Student: The target is the bacterial ribonuclease VapC: MSAVVVDASALVDYLLLTPRAFWLASRLESRRSDLHVPEHCDLEVAQALRRPLRAGSMDVERAAQALADYLDLPLVRHRHRMLLARVLELRDNFTAYDAAYVALAEELQAEIITTDEPFARSLRTLGTLTVVAP

The starting design is a 79-residue minibinder: MDVFPRLQRVLARRIRRLRAYFDEEDKAFVLEVELKDGRVGTLREGDPEKKEEFLAFFRLVVRRLAGGSDEVEVEIEED

The two are predicted to dock like this:
């Protein structure tokens, strides 16, 4: 049972080769076929690429390359329907979007990899999951 | 010129060579990115315990920026 849940922040860092990609490479490359996400992750990645494009800090060609690489990742996508009851239970601690990652990790008994410091902090406060963050 | 941490802006079509080696003088692992216009950038890792992280990162860089293209030279020096 080597499944790992990875959030959009880590995936974007990994795809764009940001400085945090150095830390991510060894942790994600060996697990490429065991990476799990809730289905809304696709839109979170798209949104993360839209921001630097609108800001003019990223070339359109570079963003298109990153999106193509994202779509080629063998991510295991999970439907939200099976997570929703738990998402509601987590309402006091997480947004619905973040709670979907939490619920998925609980279901799979998986650790969560994130480079989003606020999310990592919320996960550590919850205290029931293994959080892998830089 | 140091292209790290600017790899997120590098277009694959502008790369001539990706090279990894160990710098004996500085005792560091080096990832070198050479652009077609002659600019060269490096990432250096001096911690010997991070060799496997470095190699994993180099493989990731090759996958993302060379993608099997024969237009990009890829070189690893193991000593």
């Amino acid at each position: 049972m080597s499944a790992v849940v990875v959030d959009a922040s880590a995936l974007v860092d990994y795809l764009l080769l940001t400085p945090r990609a150095f830390w991510l490479a060894s942790r994600l490359e060996s697990r490429r076929s065991d990476l799990h996400v809730p289905e809304h992750c696709d839109l979170e990645v798209a949104q993360a690429l839209r921001r630097p494009l609108r800001a003019g800090s990223m070339d359109v060609e570079r963003a298109a390359q990153a999106l193509a690489d994202y779509l080629d990742l063998p991510l295991v996508r999970h439907r939200h329907r099976m997570l929703l009851a738990r998402v509601l239970e987590l309402r006091d601690n997480f947004t619905a979007y973040d709670a979907a990652y939490v619920a998925l990790a609980e279901e799979l008994q998986a650790e969560i990899i994130t480079t989003d410091e606020p999310f990592a902090r919320s996960l550590r406060t919850l205290g029931t999951l293994t959080v892998v963050a830089p | 010129m140091d292209v790290f941490p600017r790899l997120q802006r590098v277009l694959a079509r502008r790369i001539r060579r990706l090279r990894a080696y160990f710098d004996e003088e500085d005792k560091a692992f080096v990832l070198e990115v050479e652009l077609k216009d002659g600019r060269v950038g490096t990432l250096r890792e001096g911690d010997p315990e991070k060799k496997e992280e470095f190699l994993a990162f180099f493989r990731l860089v090759v996958r993302r920026l060379a993608g099997g293209s024969d237009e990009v030279e890829v070189e690893i020096e193991e000593d």

Where does it sit?

Tutor: On a largely helical surface. The binder's second helix covers the target's L17, F22 and A25, while its first helix and the following loop reach the target's L16, E61 and R62. Every structure and outcome here is a prediction, with no measured affinity behind it.

Student: The first round changes L to S at position 11, a loop leucine resting against the target's E61 and R62. How does predicted affinity change?

Tutor: It falls. Serine only grazes the target's D59 and R62, and by itself seems unable to replace leucine's packing. The mutation is dropped.

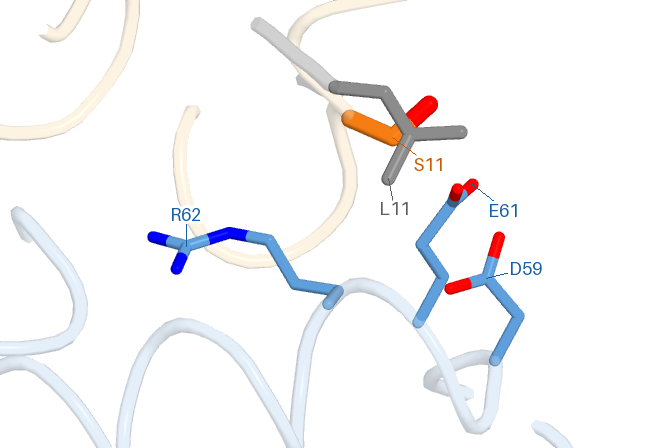
L to S at position 11 near the target's D59, E61 and R62, with the old side chain gray, the new one orange and target residues blue. Here and below, any dashes link polar atoms that lie close in one sampled model; a bond that most other predictions lack is treated as absent in the text.

Student: What happens with R to E at position 13? That loop arginine forms a salt bridge with the target's E61.

Tutor: Predicted affinity falls. Glutamate puts a negative charge beside E61, probably turning attraction into repulsion. Arginine stays.

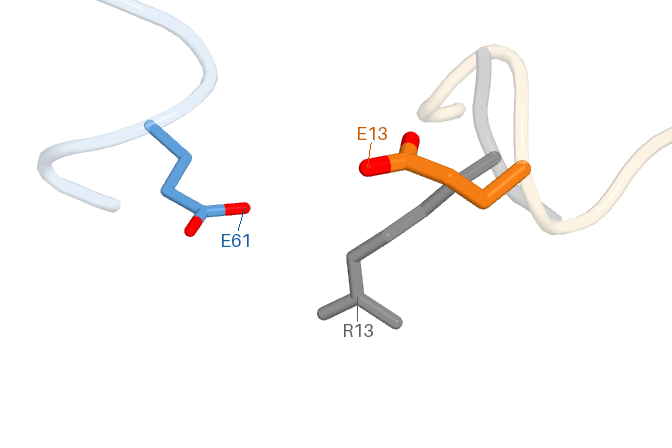
R to E at position 13, beside the target's E61.

Student: Next come L to V at position 7, V to F at 10 and L to I at 11. The old residues lie against the target's L17, brush its R62, and contact its E61 and R62, respectively. Stronger or weaker?

Tutor: Far weaker, by prediction. No reliable binding arrangement emerges, so no single mutation can be blamed. The starting design stands.

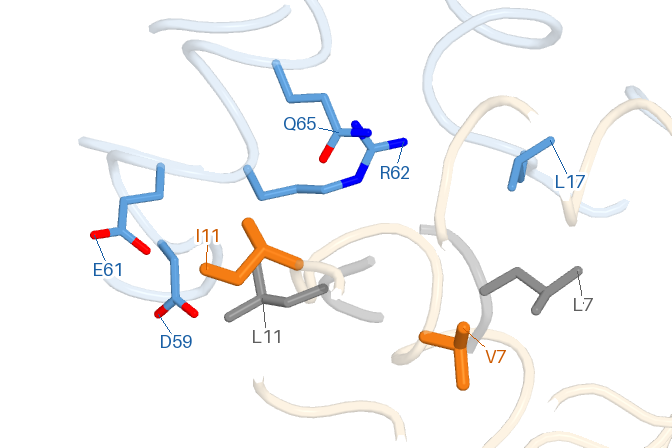
L to V at position 7 and L to I at 11, with the target's L17, E61 and R62.

Student: Describe the effect of F to Y at position 4 with L to S at 11. F4, in the first helix, has no lasting target contact; L11 touches the target's E61 and R62.

Tutor: Predicted affinity rises, making this the best design so far. Y4 settles against the target's T18 and P19, while S11 and the binder's R9 backbone hydrogen-bond to the target's D59. Since serine alone did worse, tyrosine appears to make the difference, perhaps by reseating this end of the binder.

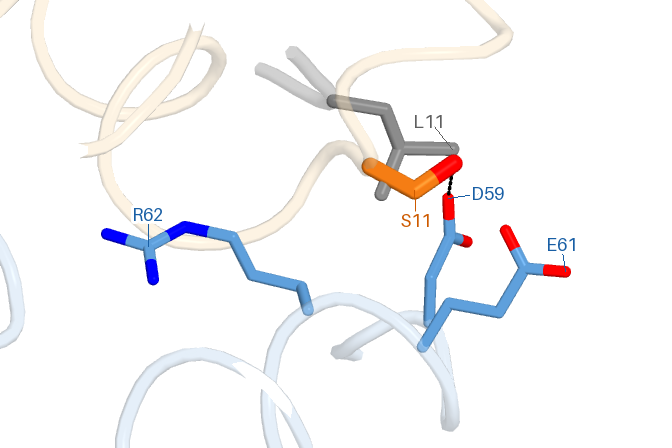
L to S at position 11, with the target's D59, E61 and R62.

Student: What happens with T to R at position 42 and L to Y at 65? T42, on a strand, makes no steady target contact; L65, in the second helix, touches the target's L17 and R62.

Tutor: Predicted affinity falls sharply. The model cannot place the binder with confidence, leaving the cause unclear. Neither is kept.

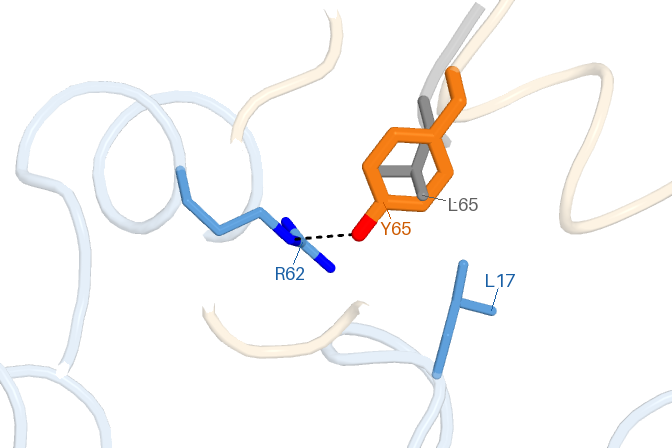
L to Y at position 65, near the target's L17 and R62.

Student: Now R to V at position 6, A to G at 20 and R to Q at 64. Only R64 holds the target, touching L17 and pairing with D69, though near the positive R32. Stronger or weaker?

Tutor: Stronger, in the prediction, and all three carry forward. Q64 hydrogen-bonds to the target's Y14 backbone and nestles against L15, L17 and D69. Relieving repulsion from R32 may help, though V6 and G20 could contribute without touching the target.

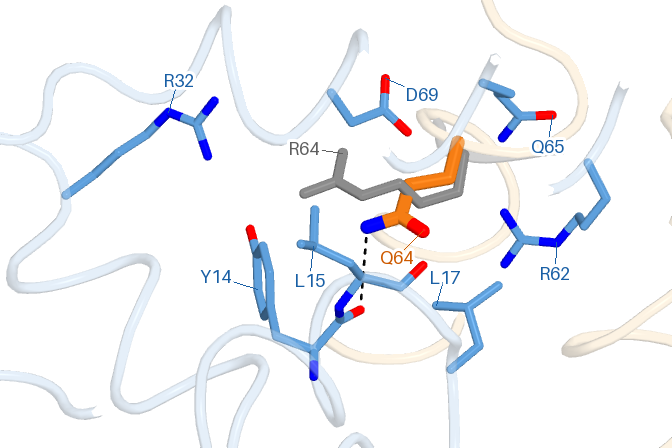
R to Q at position 64, with the target's Y14, L15, L17, R32 and D69.

Student: Describe the change from S to A at position 11, G to A at 41 and L to H at 65. S11 hydrogen-bonds to the target's D59, G41 has no regular contact, and L65 meets the target's L17 and R62.

Tutor: Predicted affinity holds about steady, so none is adopted. A11 keeps the backbone bond to D59, while H65 keeps R62 but loses L17. New hydrogen bonds from the binder's Q8 and Q64 to R62 may offset the losses.

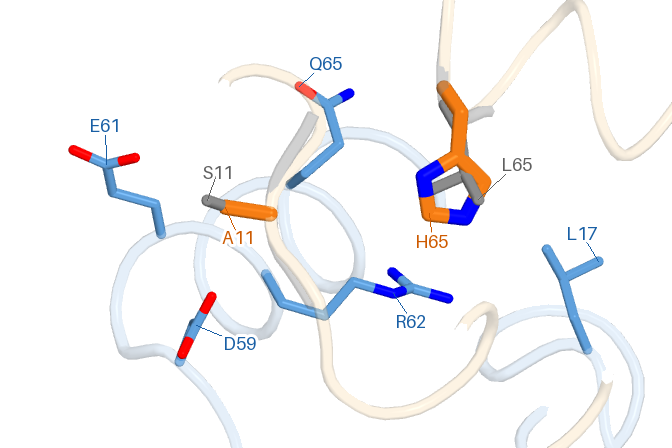
S to A at position 11 and L to H at 65, with the target's L17, D59 and R62.

Student: What happens with Q to V at position 8, A to L at 56 and F to L at 57? On the target, Q8 touches L16 and T18, A56 touches A25 and S26, and F57 touches L17, A21 and F22.

Tutor: Predicted affinity drops steeply, with no dependable complex, and all are discarded. Crowding at 56 or losing the ring at 57 is plausible, but neither is isolated.

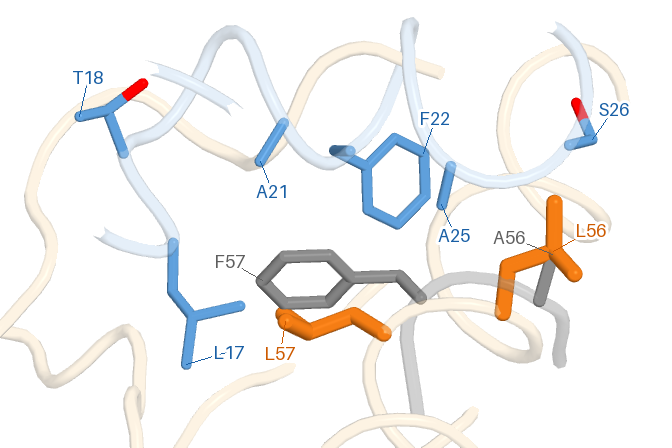
A to L at position 56 and F to L at 57, laid onto the earlier pose, with the target's L17, F22, A25 and S26.

Student: Take S to H at position 11, E to I at 45 and F to D at 54. S11 bonds to the target's D59; E45, on a strand, and the helical F54 flank the target's F22. Stronger or weaker?

Tutor: Predicted to be much weaker, so none stays. H11 retains the backbone bond and both other replacements still touch F22, but the binder's L43 and K50 lose that ring, and its E53 loses a salt bridge to the target's R27. Aspartate may suit an aromatic neighbor poorly, though the blame cannot be divided.

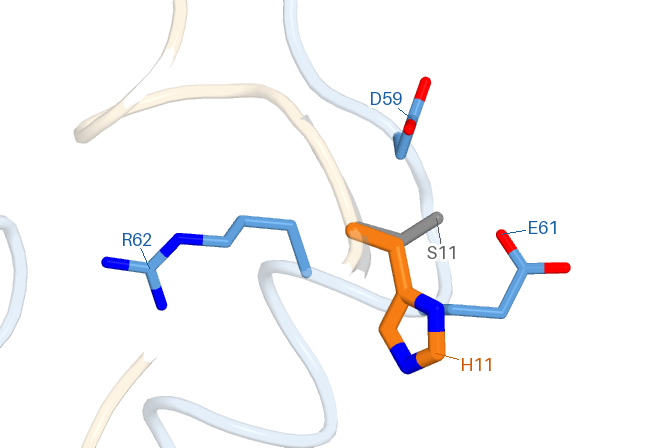
S to H at position 11, with the target's D59, E61 and R62.

Student: Describe the effect of L to Y at position 65 alone, replacing the leucine against the target's L17 and R62.

Tutor: Predicted affinity rises, giving a new best design so far. Tyrosine keeps the L17 contact and hydrogen-bonds to R62, probably suiting a spot that is both greasy and polar. The binder's R9 also gains a salt bridge to the target's D59. This casts suspicion on arginine at 42 in the earlier pairing, although the background has changed too.

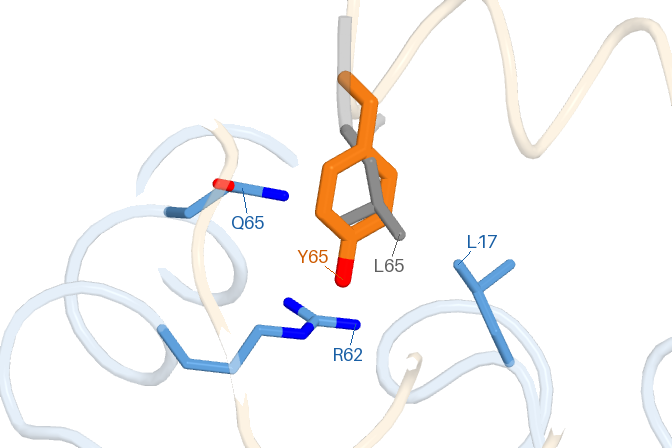
L to Y at position 65, with the target's L17, R62 and Q65.

Student: What happens with F to Y at position 22 and Q to R at 64? The binder's own F22 has no steady target contact; Q64 hydrogen-bonds to the target's backbone at Y14 and L15.

Tutor: Predicted affinity falls, and neither is retained. R64 pairs with the target's D69 but loses the Y14 bond and sits near the positive R62. The binder's R9 also loses its salt bridge. Repulsion again seems plausible, though Y22 may play a part.

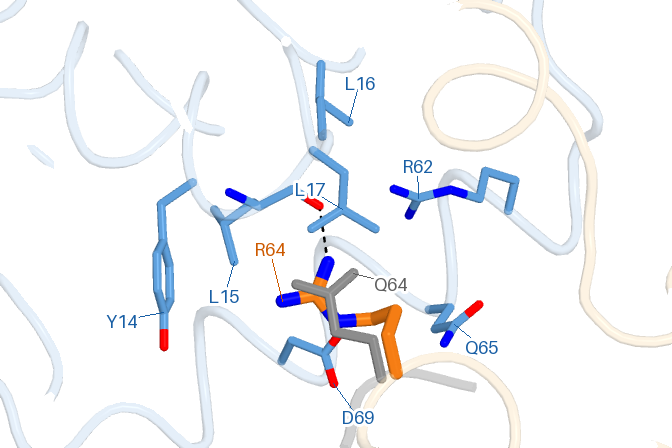
Q to R at position 64, with the target's Y14, L15, R62 and D69.

Student: Consider Q to A at position 8, which touches the target's L16 and T18, with Q to M at 64, giving up that same glutamine. Stronger or weaker?

Tutor: Neither; predicted binding is about on par, and the glutamines remain. A8 only skims the target, while M64 lies against its Y14, L15 and L17. Hydrophobic contact may substitute for hydrogen bonds.

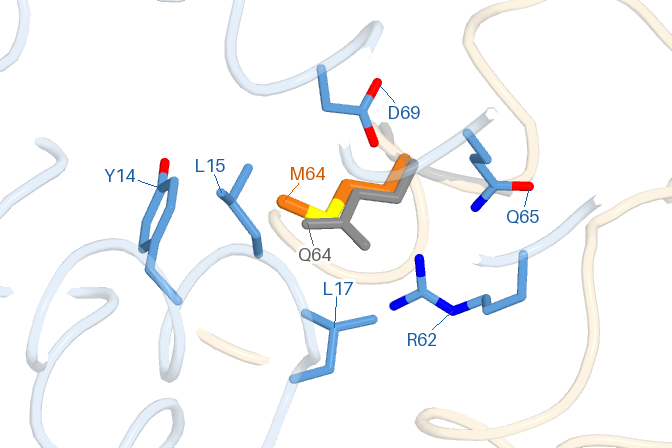
Q to M at position 64, with the target's Y14, L15 and L17.

Student: Describe the change from Y to W at position 65, where tyrosine touches the target's L17 and bonds to its R62.

Tutor: Predicted affinity plunges, with no trustworthy placement. Tryptophan may be too bulky, since leucine, histidine and tyrosine have each been accommodated. Y65 stays.

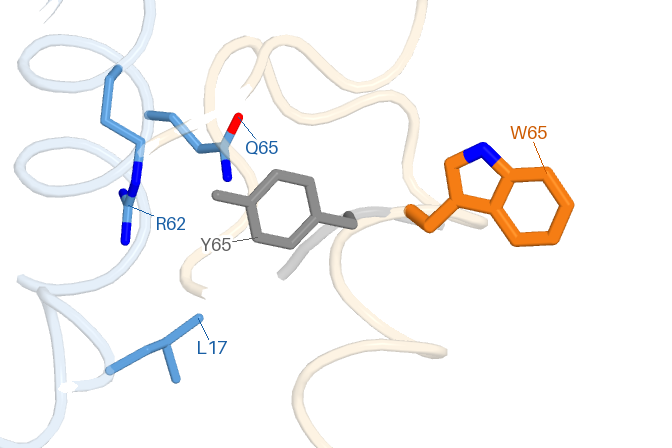
Y to W at position 65, laid onto the earlier pose, with the target's L17 and R62.

Student: What happens with L to M at position 7 and Q to I at 8? L7 contacts the target's L17 and R62, and Q8 its L16 and T18.

Tutor: Predicted affinity falls heavily, again without a credible complex, so both are dropped. Valine and isoleucine at 8, both branched near the backbone, might strain the helix, but neither was tried alone.

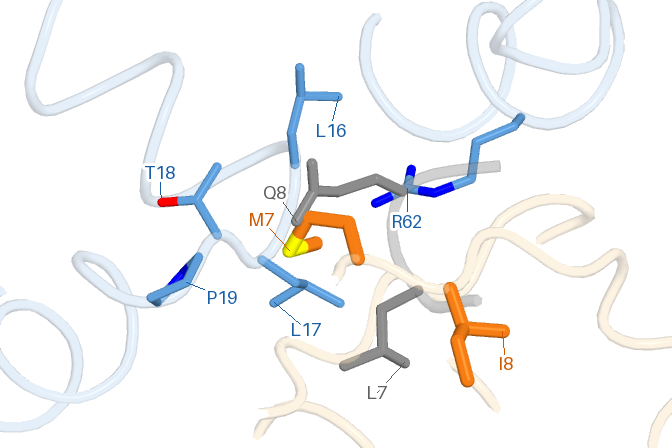
L to M at position 7 and Q to I at 8, laid onto the earlier pose, with the target's L16, L17 and T18.

Student: With E to A at position 45, where glutamate leans on the target's F22, is binding stronger or weaker?

Tutor: Weaker, as predicted, so glutamate stays. Alanine still touches F22, but the binder's L43 no longer does, suggesting glutamate helps seat the ring.

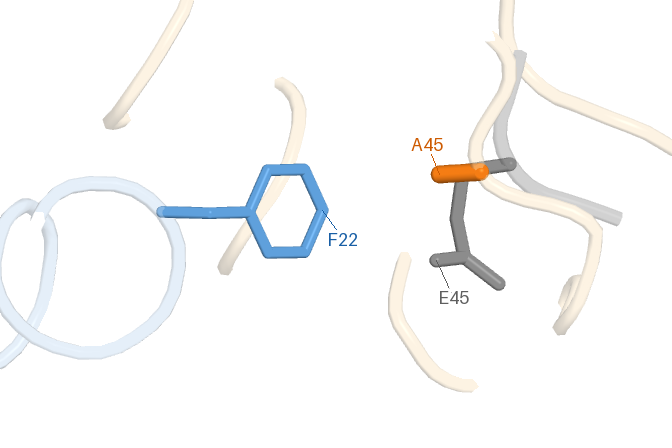
E to A at position 45, beside the target's F22.

Student: Describe the effect of E to Y at position 45, against that same ring.

Tutor: Predicted affinity falls a long way. Tyrosine reaches the target's F22, but the binder's L43 and K50 lose it, and its R59 loses a salt bridge to the target's E29. Smaller, branched and aromatic replacements all accompany a disturbed fit here; the contacts don't reveal why.

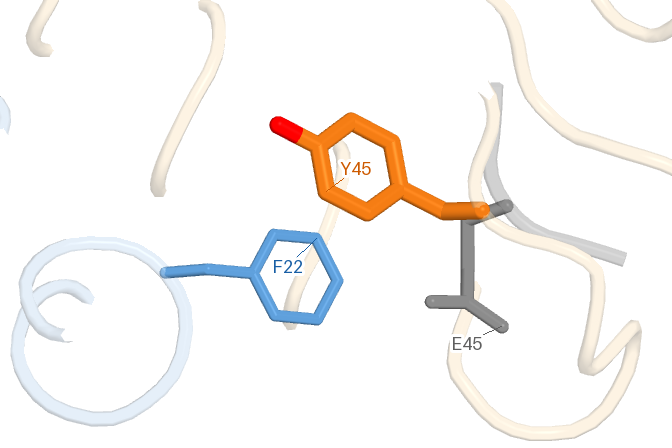
E to Y at position 45, beside the target's F22.

Student: Which design is best overall?

Tutor: The one from round ten, with a confidently modelled interface and far better predicted binding than the start. It carries Y4, V6, S11, G20, Q64 and Y65: MDVYPVLQRVSARRIRRLRGYFDEEDKAFVLEVELKDGRVGTLREGDPEKKEEFLAFFRLVVRQYAGGSDEVEVEIEED

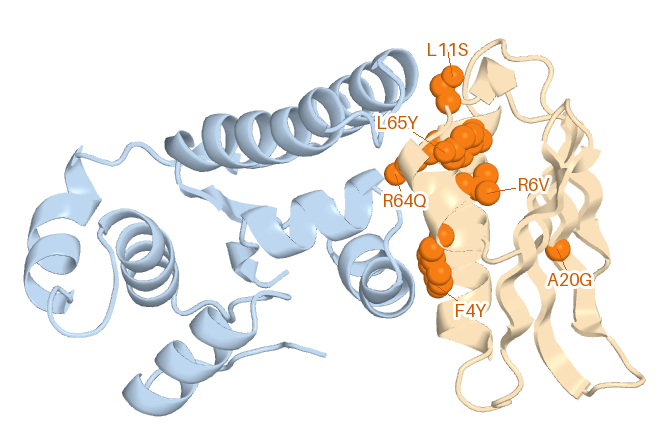
The final complex, with the target pale blue, the binder pale orange and side chains that differ from the start as orange spheres.

Student: What does this target want from a binder?

Tutor: The predictions favor hydrophobic cover for the target's L17, from the binder's L7, F57, L60 and V61, and a cradle for the target's F22, from L43, E45, F54 and F57. They favor tyrosine at 4 against the target's T18 and P19, tyrosine at 65 bonding to its R62, and arginines at 9 and 13 facing its D59 and E61. Position 64 appears to prefer an uncharged glutamine or methionine. They disfavor negative charge at 13, tryptophan at 65 and replacing E45, and, less certainly, arginine at 42 or 64 and valine or isoleucine at 8.